# Minibinder design against a Bdellovibrio Dps family protein

Target, a Dps family protein from Bdellovibrio: MQTSFNNSFDKTVQTLSRTLSEEYVLMLKTQNFHWNIEGPLFFSMHSLLGHQYKSLGEKVDSIAETIRAYGSKAPGSFRDFLKTALIDEAPADPITPHQMIEILNKDHLALATRIKEHREEAEKNGDVHAIVIYEDLISFHEKASWMIRSHRA

Starting design, an 82-residue minibinder: DDDDDEEDARVAREIEEIAGAARDFIRAYAAMDPGDEEERRRLLRRLAEIARYILQVSKRANDEQKAILWEIFRILFVAQNQ

The predicted pose of the binder on its target:
């Protein structure tokens, strides 16, 4: 007996793997800015970004565990992450706290948008485990975006 | 630390609830009439509830407890897709 598992879930694993790669790129970028933030917003941004990159680590782990539940190997190299991620790494040159805010806000919103599309596809396919992961990620990114952009003042 | 012990005890109780709910789901899903589409939708909504609860609890779980939670998560996936 061949189940629908192979056909439908191959796409889900592909989108979960891209999502994992993007979250990992965002995690390192967030950690980078946590290390390097200076100026009047230091206390609030250092603390916020510290909390957020640690939360992203839990999300990355949850996505990887989900891929494993689907029976597939999770991607686990920087080379693989950068090959599939649609967001950029942190700029090499120094950037201002305002630029950090705008970069991270843009990334969270872009990821939330893509993950909403992935959730819609997962719903059509009855991928309950993927739906649950995507909902958690969407909620995280929308809250993270709000908290980051509130520092624009 | 007493606060850490209380949190570990709360998580342990939540894991027991999750395990019970997972067992009930597995039993019900295996016994379900394959043609009963309404019951299937009801059970899959219940599965989503259990999976959400696993994610919620895993954020507060220690490493041993996380391993248990992710094993339940995997078992549920297998049960749905056999």
């Amino acid at each position: 007996m061949q189940t629908s598992f192979n056909n439908s879930f191959d796409k889900t694993v592909q989108t979960l793997s891209r999502t994992l790669s993007e979250e990992y790129v965002l995690m390192l970028k967030t950690q980078n800015f946590h290390w390097n933030i200076e100026g009047p917003l230091f206390f609030s941004m250092h603390s916020l970004l510290g909390h957020q990159y640690k939360s992203l680590g839990e999300k990355v782990d949850s996505i990887a565990e989900t891929i494993r539940a689907y029976g597939s190997k999770a991607p686990g190299s920087f080379r693989d992450f950068l090959k599939t991620a649609l967001i950029d790494e942190a700029p090499a040159d120094p950037i201002t706290p305002h630029q950090m805010i705008e970069i991270l806000n843009k990334d969270h919103l872009a990821l939330a948008t893509r993950i909403k599309e992935h959730r819609e596809e997962a719903e059509k396919n009855g991928d309950v485990h993927a739906i649950v992961i995507y909902e958690d990620l969407i909620s995280f990114h929308e809250k993270a975006s709000w908290m980051i952009r509130s520092h624009r003042a | 630390d007493d606060d850490d012990d209380e949190e570990d005890a709360r998580v342990a109780r939540e894991i027991e609830e999750i395990a019970g709910a997972a067992r009930d789901f597995i039993r019900a899903y295996a016994a379900m009439d394959p043609g009963d589409e309404e019951e299937r939708r009801r059970l899959l909504r219940r599965l989503a509830e259990i999976a959400r609860y696993i994610l919620q609890v895993s954020k507060r779980a220690n490493d041993e407890q996380k391993a248990i939670l992710w094993e339940i998560f995997r078992i549920l996936f297998v049960a749905q897709n056999q």

The site was a mostly helical surface of the target. It offered nonpolar side chains at Phe9, Ala69, Val128, Val132 and Ile133, the rings of Tyr70 and His129, and acidic groups at Glu58, Glu65, Glu135 and Asp136. In the starting design, binder helix 2 lay along the target's stretch from Val128 to Asp136, while helix 3 covered the stretch from Glu58 to Tyr70 and also reached His129 and Phe9.

All structures and binding outcomes here were computed, and none was measured in an assay. Each trial was built on the best design so far and compared with it.

## Trial 1: K66I and N81E

The replacements K66I and N81E gave a far poorer predicted binder. Binder Lys66 had formed a salt bridge with target Glu58, and binder Asn81 had rested against target Phe9. Isoleucine could not keep that charge pair, and glutamate would have brought a negative charge beside an aromatic ring. Either may have hurt, but the variant could not be placed reliably on the target.

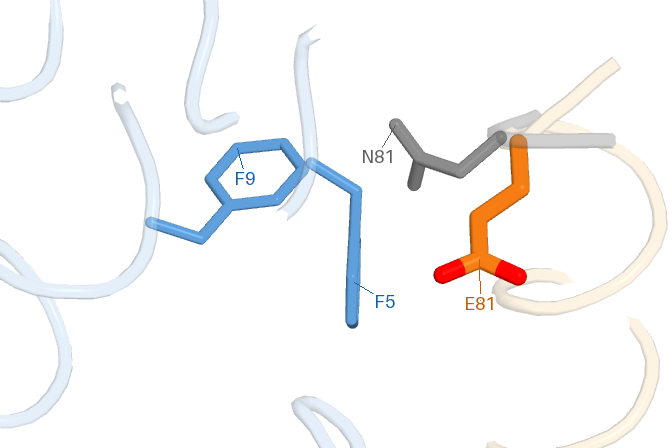
N81E near target Phe5 and Phe9, overlaid on the earlier pose, with the old side chain gray, the new one orange and target residues blue. These views use one predicted model apiece and draw its polar contacts as dashes; only those that persist from model to model count as bonds in the text.

## Trial 2: L76F and Q80L

With L76F and Q80L, the modelled interaction became much weaker. In the binder, Leu76 had only grazed target His129, while Gln80 had hydrogen-bonded to the backbone of target Gly126. A leucine side chain cannot make that bond, and phenylalanine may have been too bulky at position 76. No dependable complex emerged to test either idea.

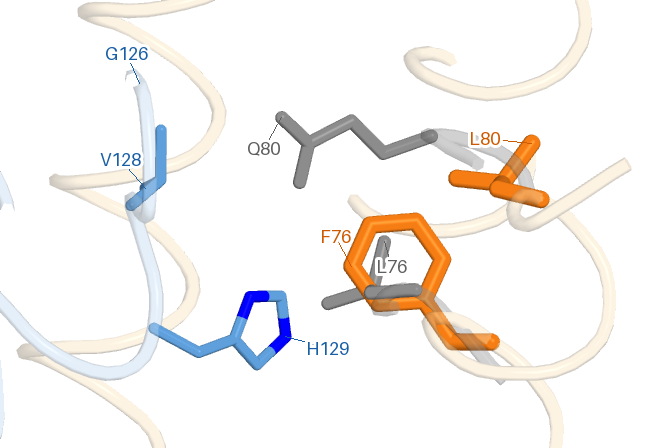
Q80L and L76F, overlaid on the earlier pose, beside target Gly126, Val128 and His129.

## Trial 3: L55I and F77M

The variant carrying L55I and F77M underperformed in silico. Binder Phe77 had touched target Phe5, Phe9, Ala69, Tyr70 and His129; methionine lost both phenylalanines and a backbone hydrogen bond to His129. At binder position 55, isoleucine kept target Ile133 but traded Asp136 for Val132. The smaller reach at position 77 was a possible cause, though the replacements were not tested separately.

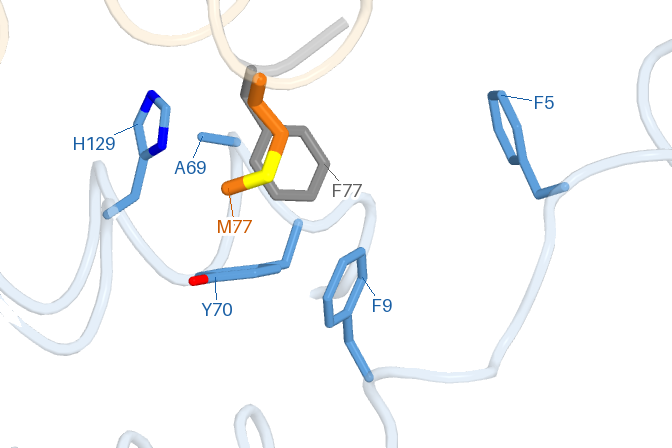
F77M among target Phe5, Phe9, Ala69, Tyr70 and His129.

## Trial 4: L44A, L47F, R52E and Q80I

Together, L44A, L47F, R52E and Q80I made the design far less likely to bind, by the model. Both binder leucines had covered target Val128, and binder Arg52 had paired with target Glu135. The new contacts were uncertain, but reversing that charge probably turned attraction into repulsion. Isoleucine at position 80 also lacked the amide that had bonded to target Gly126.

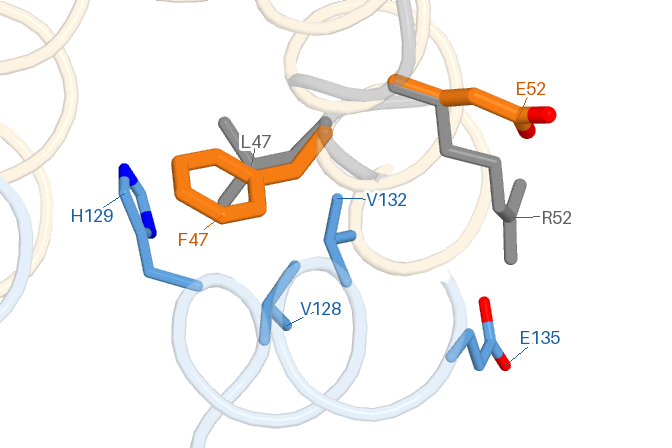
L47F and R52E, superimposed on the earlier pose, with target Val128, His129, Val132 and Glu135.

## Trial 5: F73L and L76F

F73L with L76F weakened the modelled interaction sharply, leaving no trustworthy arrangement of the two chains. The ring of binder Phe73 had spanned target Thr66, Ala69 and His129, a surface that leucine may have been too small to cover. L76F had also been part of trial 2, so added bulk at that marginal position was a suspect too.

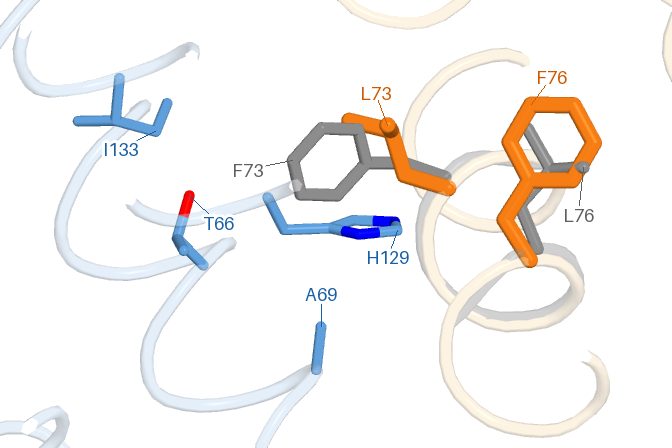
F73L and L76F, laid over the earlier pose, near target Thr66, Ala69, His129 and Ile133.

## Trial 6: L55E and K66V

The pair L55E and K66V underperformed badly in silico. Binder Leu55 had sat against target Ile133 and Asp136, where a glutamate would have faced both a nonpolar group and another acid. Valine at binder position 66 could not maintain the salt bridge to target Glu58. Both explanations rested on the old contacts, since the variant had no well-defined placement.

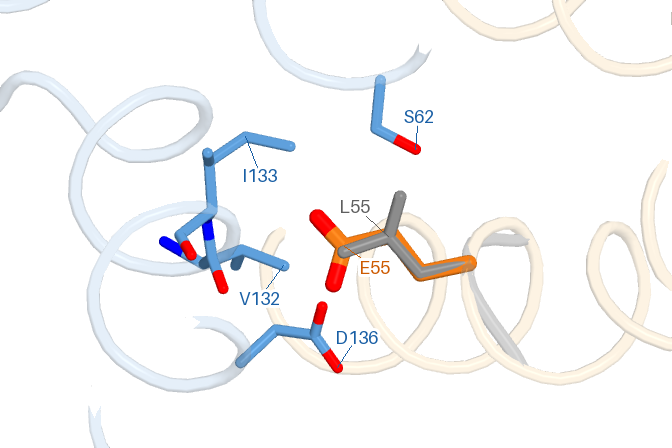
L55E, overlaid on the earlier pose, with target Ser62, Val132, Ile133 and Asp136.

## Trial 7: A51L and V78I

A51L and V78I produced a better predicted binder, and both were carried forward. Binder Ala51 had reached only target Val132, whereas leucine also met Val128 and His129. Binder position 78 had no persistent target contact before or after. Fuller coverage of the nonpolar patch was a plausible explanation, although A51L was not tested alone. The gain came despite the loss of the salt bridge between binder Lys59 and target Asp136.

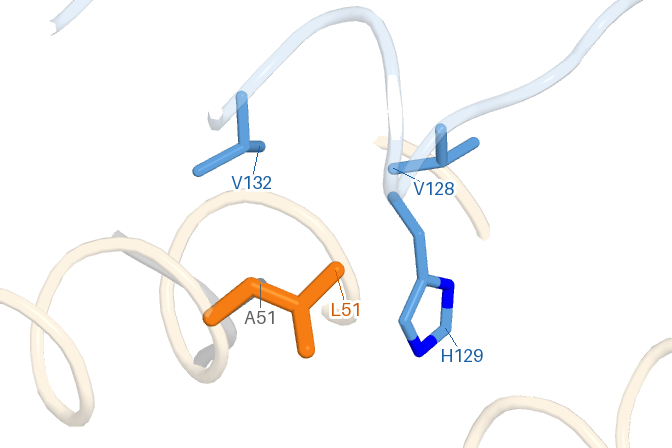
A51L beside target Val128, His129 and Val132.

## Trial 8: L47I and L51V

After L47I and L51V, the modelled interaction was weaker. Each binder leucine had touched target Val128 and His129; Ile47 lost His129, and Val51 lost Val128. Side chains that branch next to the backbone seemed to cover this patch less well. Binder Leu44 and Phe73 also withdrew from target Val128 and Ile133, respectively, and the return of the salt bridge to target Asp136 did not compensate.

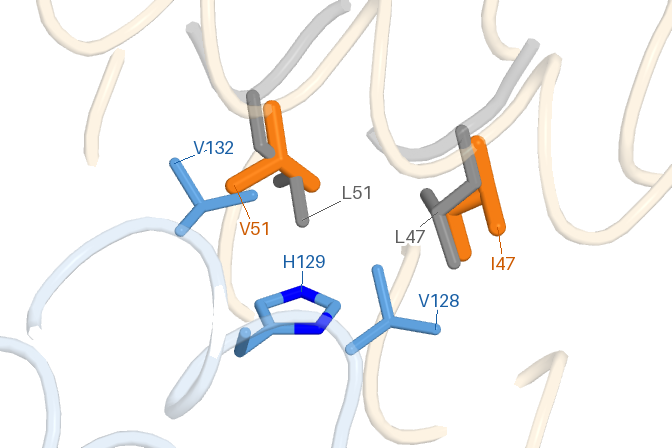
L51V and L47I with target Val128, His129 and Val132.

## Trial 9: F73W and F77L

The design with F73W and F77L outperformed the best design so far in silico, and both replacements were kept. Binder Trp73 gave up target Ala69 but retained His129 and Ile133 and formed a hydrogen bond to Thr66. Unlike phenylalanine, tryptophan has a ring NH, which may have suited the threonine hydroxyl. Binder Leu77 lost target Phe9 but preserved the other contacts of Phe77, including the backbone hydrogen bond to target His129 that methionine had lost. Each replacement's share of the gain was unresolved.

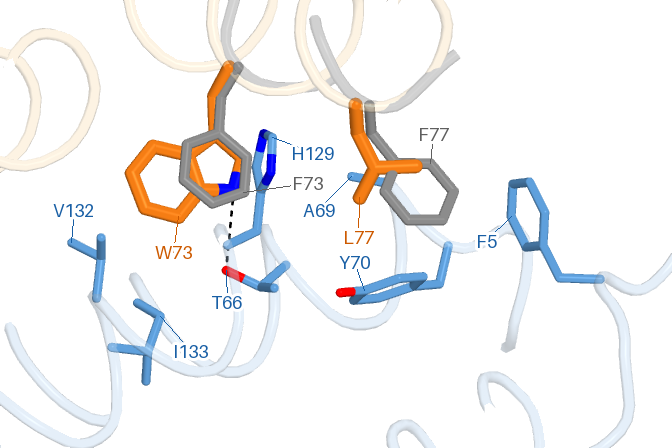
F73W and F77L amid target residues including Thr66, Ala69, Tyr70, His129 and Ile133.

## Trial 10: A48V and L51H

By the model, A48V and L51H left the design much less likely to bind. Binder Ala48 had only brushed target Val128 and Val132, while binder Leu51 had fitted against both. A polar histidine ring was probably a poor match for those valines, although the predicted complex was too uncertain to show this or to clear A48V.

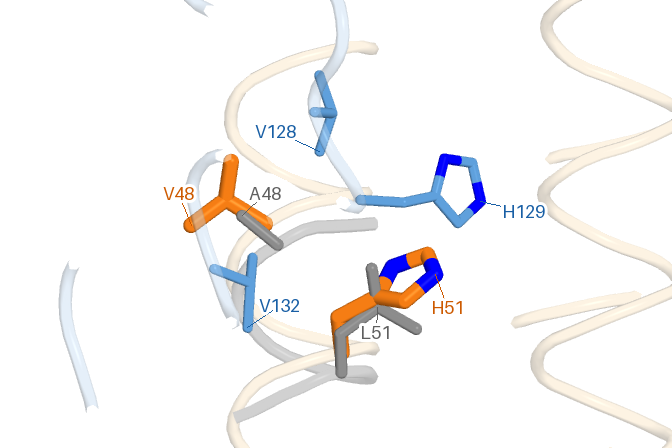
L51H and A48V near target Val128, His129 and Val132.

## Trial 11: A48K and W73F

Combining A48K with W73F yielded a poorer predicted binder. Binder Lys48 lay against target Val128 and Val132 and formed a salt bridge with Glu135, but also approached the positive charge of target Arg119. Phenylalanine at binder position 73 regained target Ala69 and lost the hydrogen bond to Thr66. Repulsion, the missing bond or both may have outweighed the added contacts.

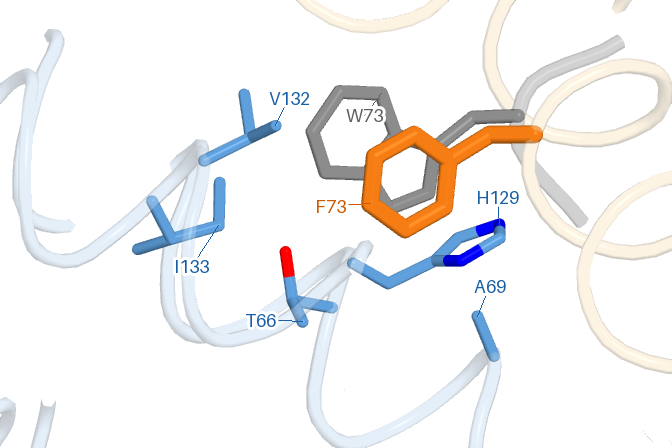
W73F with target Thr66, Ala69, His129, Val132 and Ile133.

## Trial 12: L47W and L51Q

The modelled interaction grew far weaker with L47W and L51Q, and the binder's placement became unreliable. The two binder leucines had jointly covered target Val128 and His129. Tryptophan may have crowded that space, while glutamine would have offered a polar amide to a largely nonpolar patch.

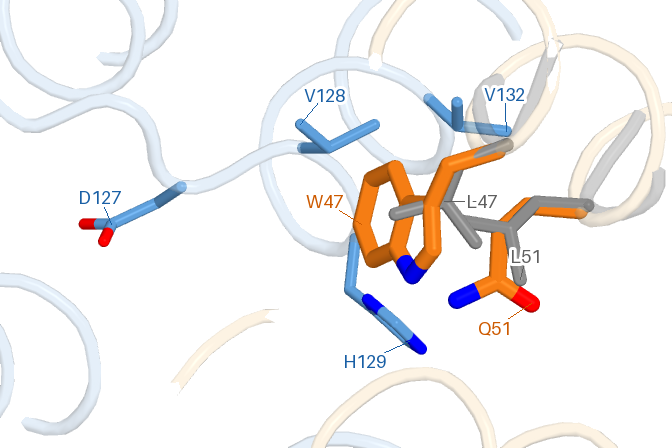
L47W and L51Q, superimposed on the earlier pose, beside target Asp127, Val128, His129 and Val132.

## Trial 13: L51V and L76F

L51V and L76F underperformed by a wide margin in silico. Binder Val51 again fell short of target Val128, and binder Leu47 lost target His129, although binder Lys59 recovered its salt bridge to target Asp136. Binder Phe76 merely skimmed target His129, as leucine had. Thinner packing fitted the direction of the result, but the contacts did not explain its size.

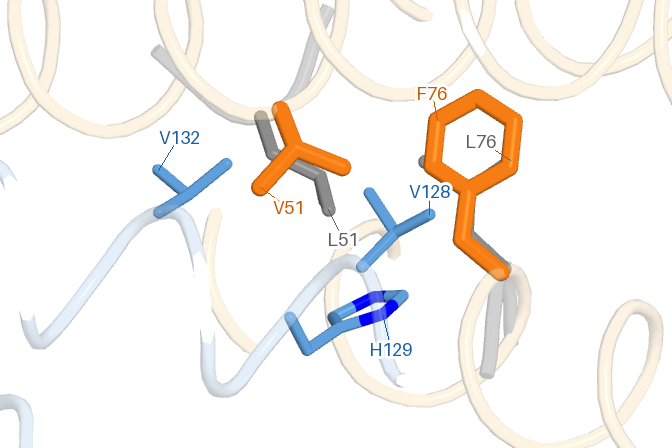
L51V and L76F next to target Val128, His129 and Val132.

## Trial 14: W70K and W73L

With W70K and W73L, the design was a much poorer predicted binder. Binder Trp70 had lain over target Ser62 and Glu65, and binder Trp73 had engaged target Thr66, His129 and Ile133. Removing both broad rings probably cost packing as well as the hydrogen bond to the threonine. Lysine might in principle have paired with target Glu65, but no credible complex supported that.

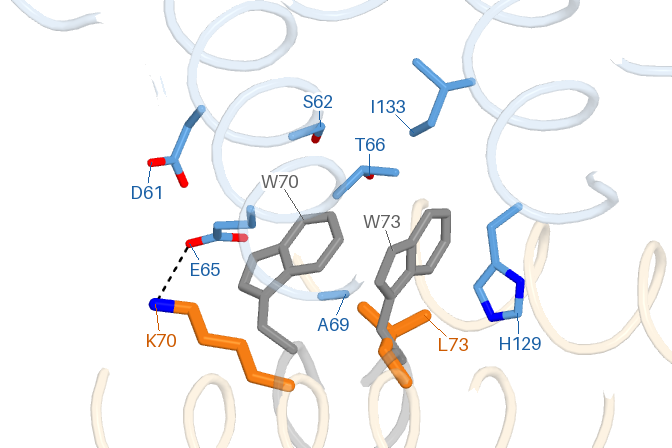
W73L and W70K near target residues including Ser62, Glu65, Thr66, His129 and Ile133.

## Trial 15: L44Y, A48V, L55A and N81K

The set L44Y, A48V, L55A and N81K made binding far less likely, by the model. Binder Leu55 had touched target Val132, Ile133 and Asp136, whereas alanine made no lasting contact. Binder Tyr44 and Val48 met target Val128, and binder Lys81 stayed on target Phe9. The gap at position 55 was a plausible cause, but the salt bridge to target Glu58 also vanished, as did binder Leu47's contact with target His129.

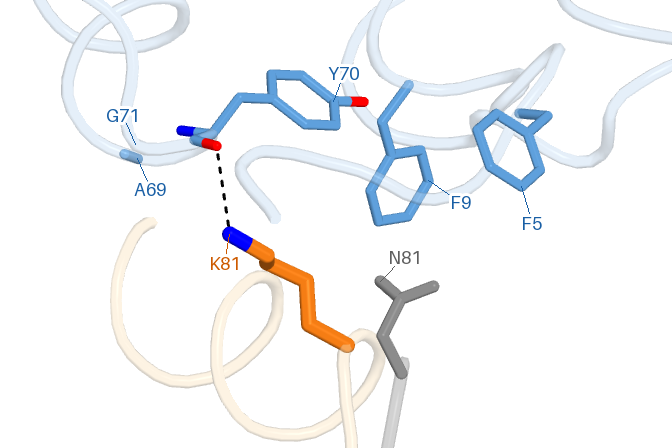
N81K with target Phe5, Phe9, Ala69, Tyr70 and Gly71.

## Trial 16: L47M, L51Y, L77F and N81S

L47M, L51Y, L77F and N81S greatly weakened the modelled interaction. All three binder leucines had contacted target His129, and binder Asn81 had touched target Phe9; the new contacts could not be established. Phenylalanine had been accommodated at position 77 earlier, though not alongside binder Trp73. An oversized tyrosine at position 51 was one possible cause among several.

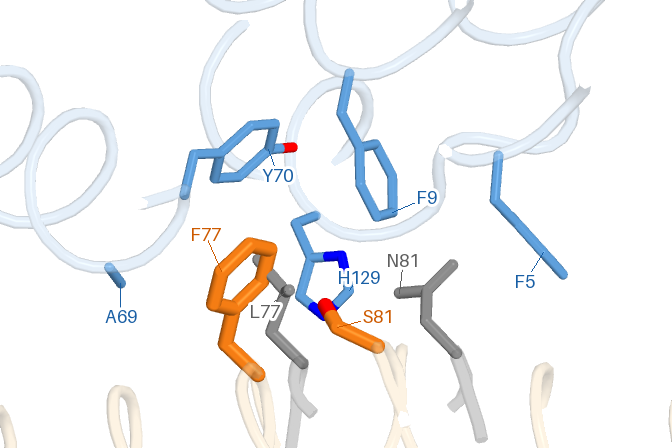
L77F and N81S near target Phe5, Phe9, Ala69, Tyr70 and His129.

## Trial 17: D8T, E39L, A48I and Q80H

The variant with D8T, E39L, A48I and Q80H performed about the same in silico and was not kept. Binder Ile48 settled on target Val128 and Val132, while binder His80 exchanged the bond to target Gly126 for contact with Val128. Binder Leu44, Leu47 and Arg52 lost packing in the same region, so gains and losses may have cancelled. Binder positions 8 and 39 had no sustained contact with the target.

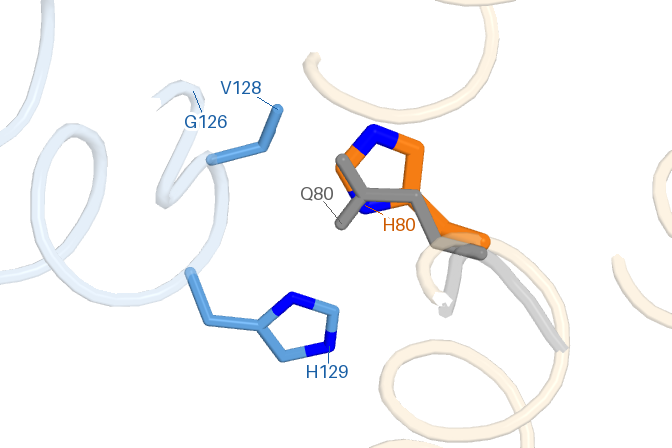
Q80H beside target Gly126, Val128 and His129.

## Trial 18: D1S, E7R, L44E and K59Y

D1S, E7R, L44E and K59Y strengthened the modelled interaction, and all four were carried forward. Binder Lys59 had sat near the target's own Lys59, bringing like charges together. Tyrosine instead lay against target Glu58, Lys59 and Asp136 and hydrogen-bonded to the last two, and binder Gln56 gained a bond to target Asp136.

A neutral ring whose hydroxyl can both donate and accept hydrogen bonds plausibly suited this patch of mixed charge, though K59Y was not isolated. Binder Glu44 still touched target Val128, and binder positions 1 and 7 had no stable target contact. Binder Leu47 and Leu55 lost target His129 and Val132, respectively.

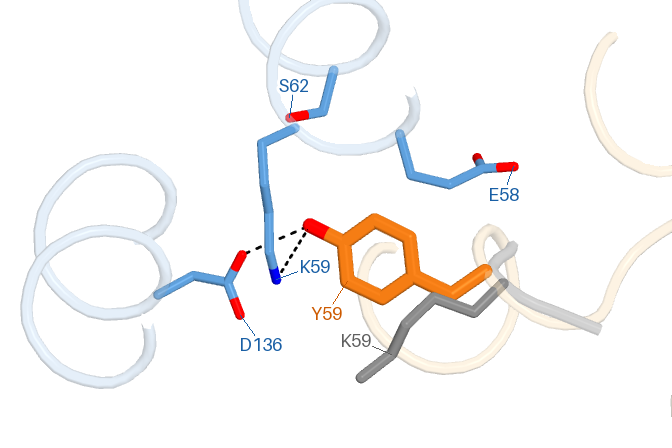
K59Y among target Glu58, Lys59, Ser62 and Asp136.

## Trial 19: D3E and E44N

With D3E and E44N, the design was about equally likely to bind, by the model, and neither replacement was kept. Binder Asn44 touched target Val128 as glutamate had, binder Leu47 regained target His129, and binder position 3 still made no regular contact. A negative charge therefore seemed unnecessary at position 44.

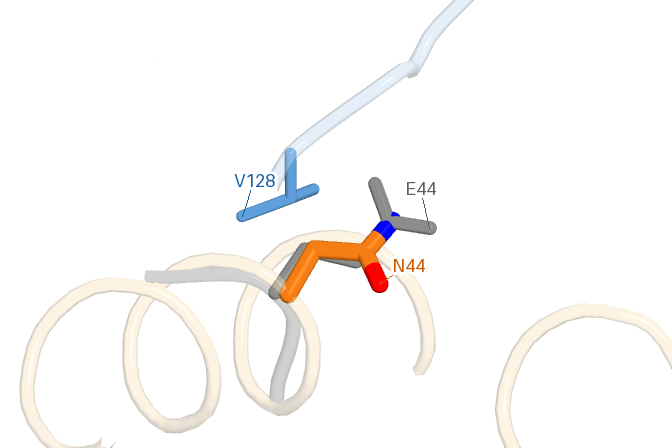
E44N beside target Val128.

## The final design and what the target wants

The best design overall came from trial 18 and was a far better predicted binder than the start, with a confidently modelled interface. It carried D1S, E7R, L44E, A51L, K59Y, F73W, F77L and V78I.

Final sequence: SDDDDERDARVAREIEEIAGAARDFIRAYAAMDPGDEEERRRLERRLAEILRYILQVSYRANDEQKAILWEIWRILLIAQNQ

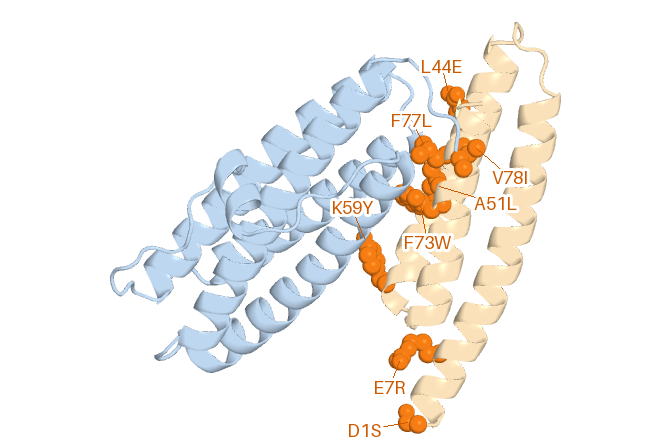
The whole final complex, with the target pale blue, the binder pale orange and side chains that differ from the start as orange spheres.

Because replacements always came in groups, the preferences at single positions remained inferences. On binder helix 2, the predictions favored leucines at 47, 51 and 55 to cover target Val128, His129, Val132 and Ile133. Around them, they favored arginine at binder position 52 opposite target Glu135, and a neutral, hydrogen-bonding tyrosine at 59 against target Lys59 and Asp136.

On binder helix 3, the predictions favored tryptophans at 70 and 73, the latter bonding to target Thr66, and leucine at 77 against target Ala69, Tyr70 and His129. Binder Lys66 supplied a positive partner for target Glu58, and binder Gln80 an amide for the backbone of target Gly126. Binder position 44 accepted varied side chains.

The predictions argued against valine, polar or aromatic side chains at binder position 51, alanine at 55, smaller side chains at 70 and 73, and aromatic bulk at 47 or 76. They also disfavored variants that gave up the lysine at 66 or placed an acid at 52 or 55, facing the target's Glu135 and Asp136.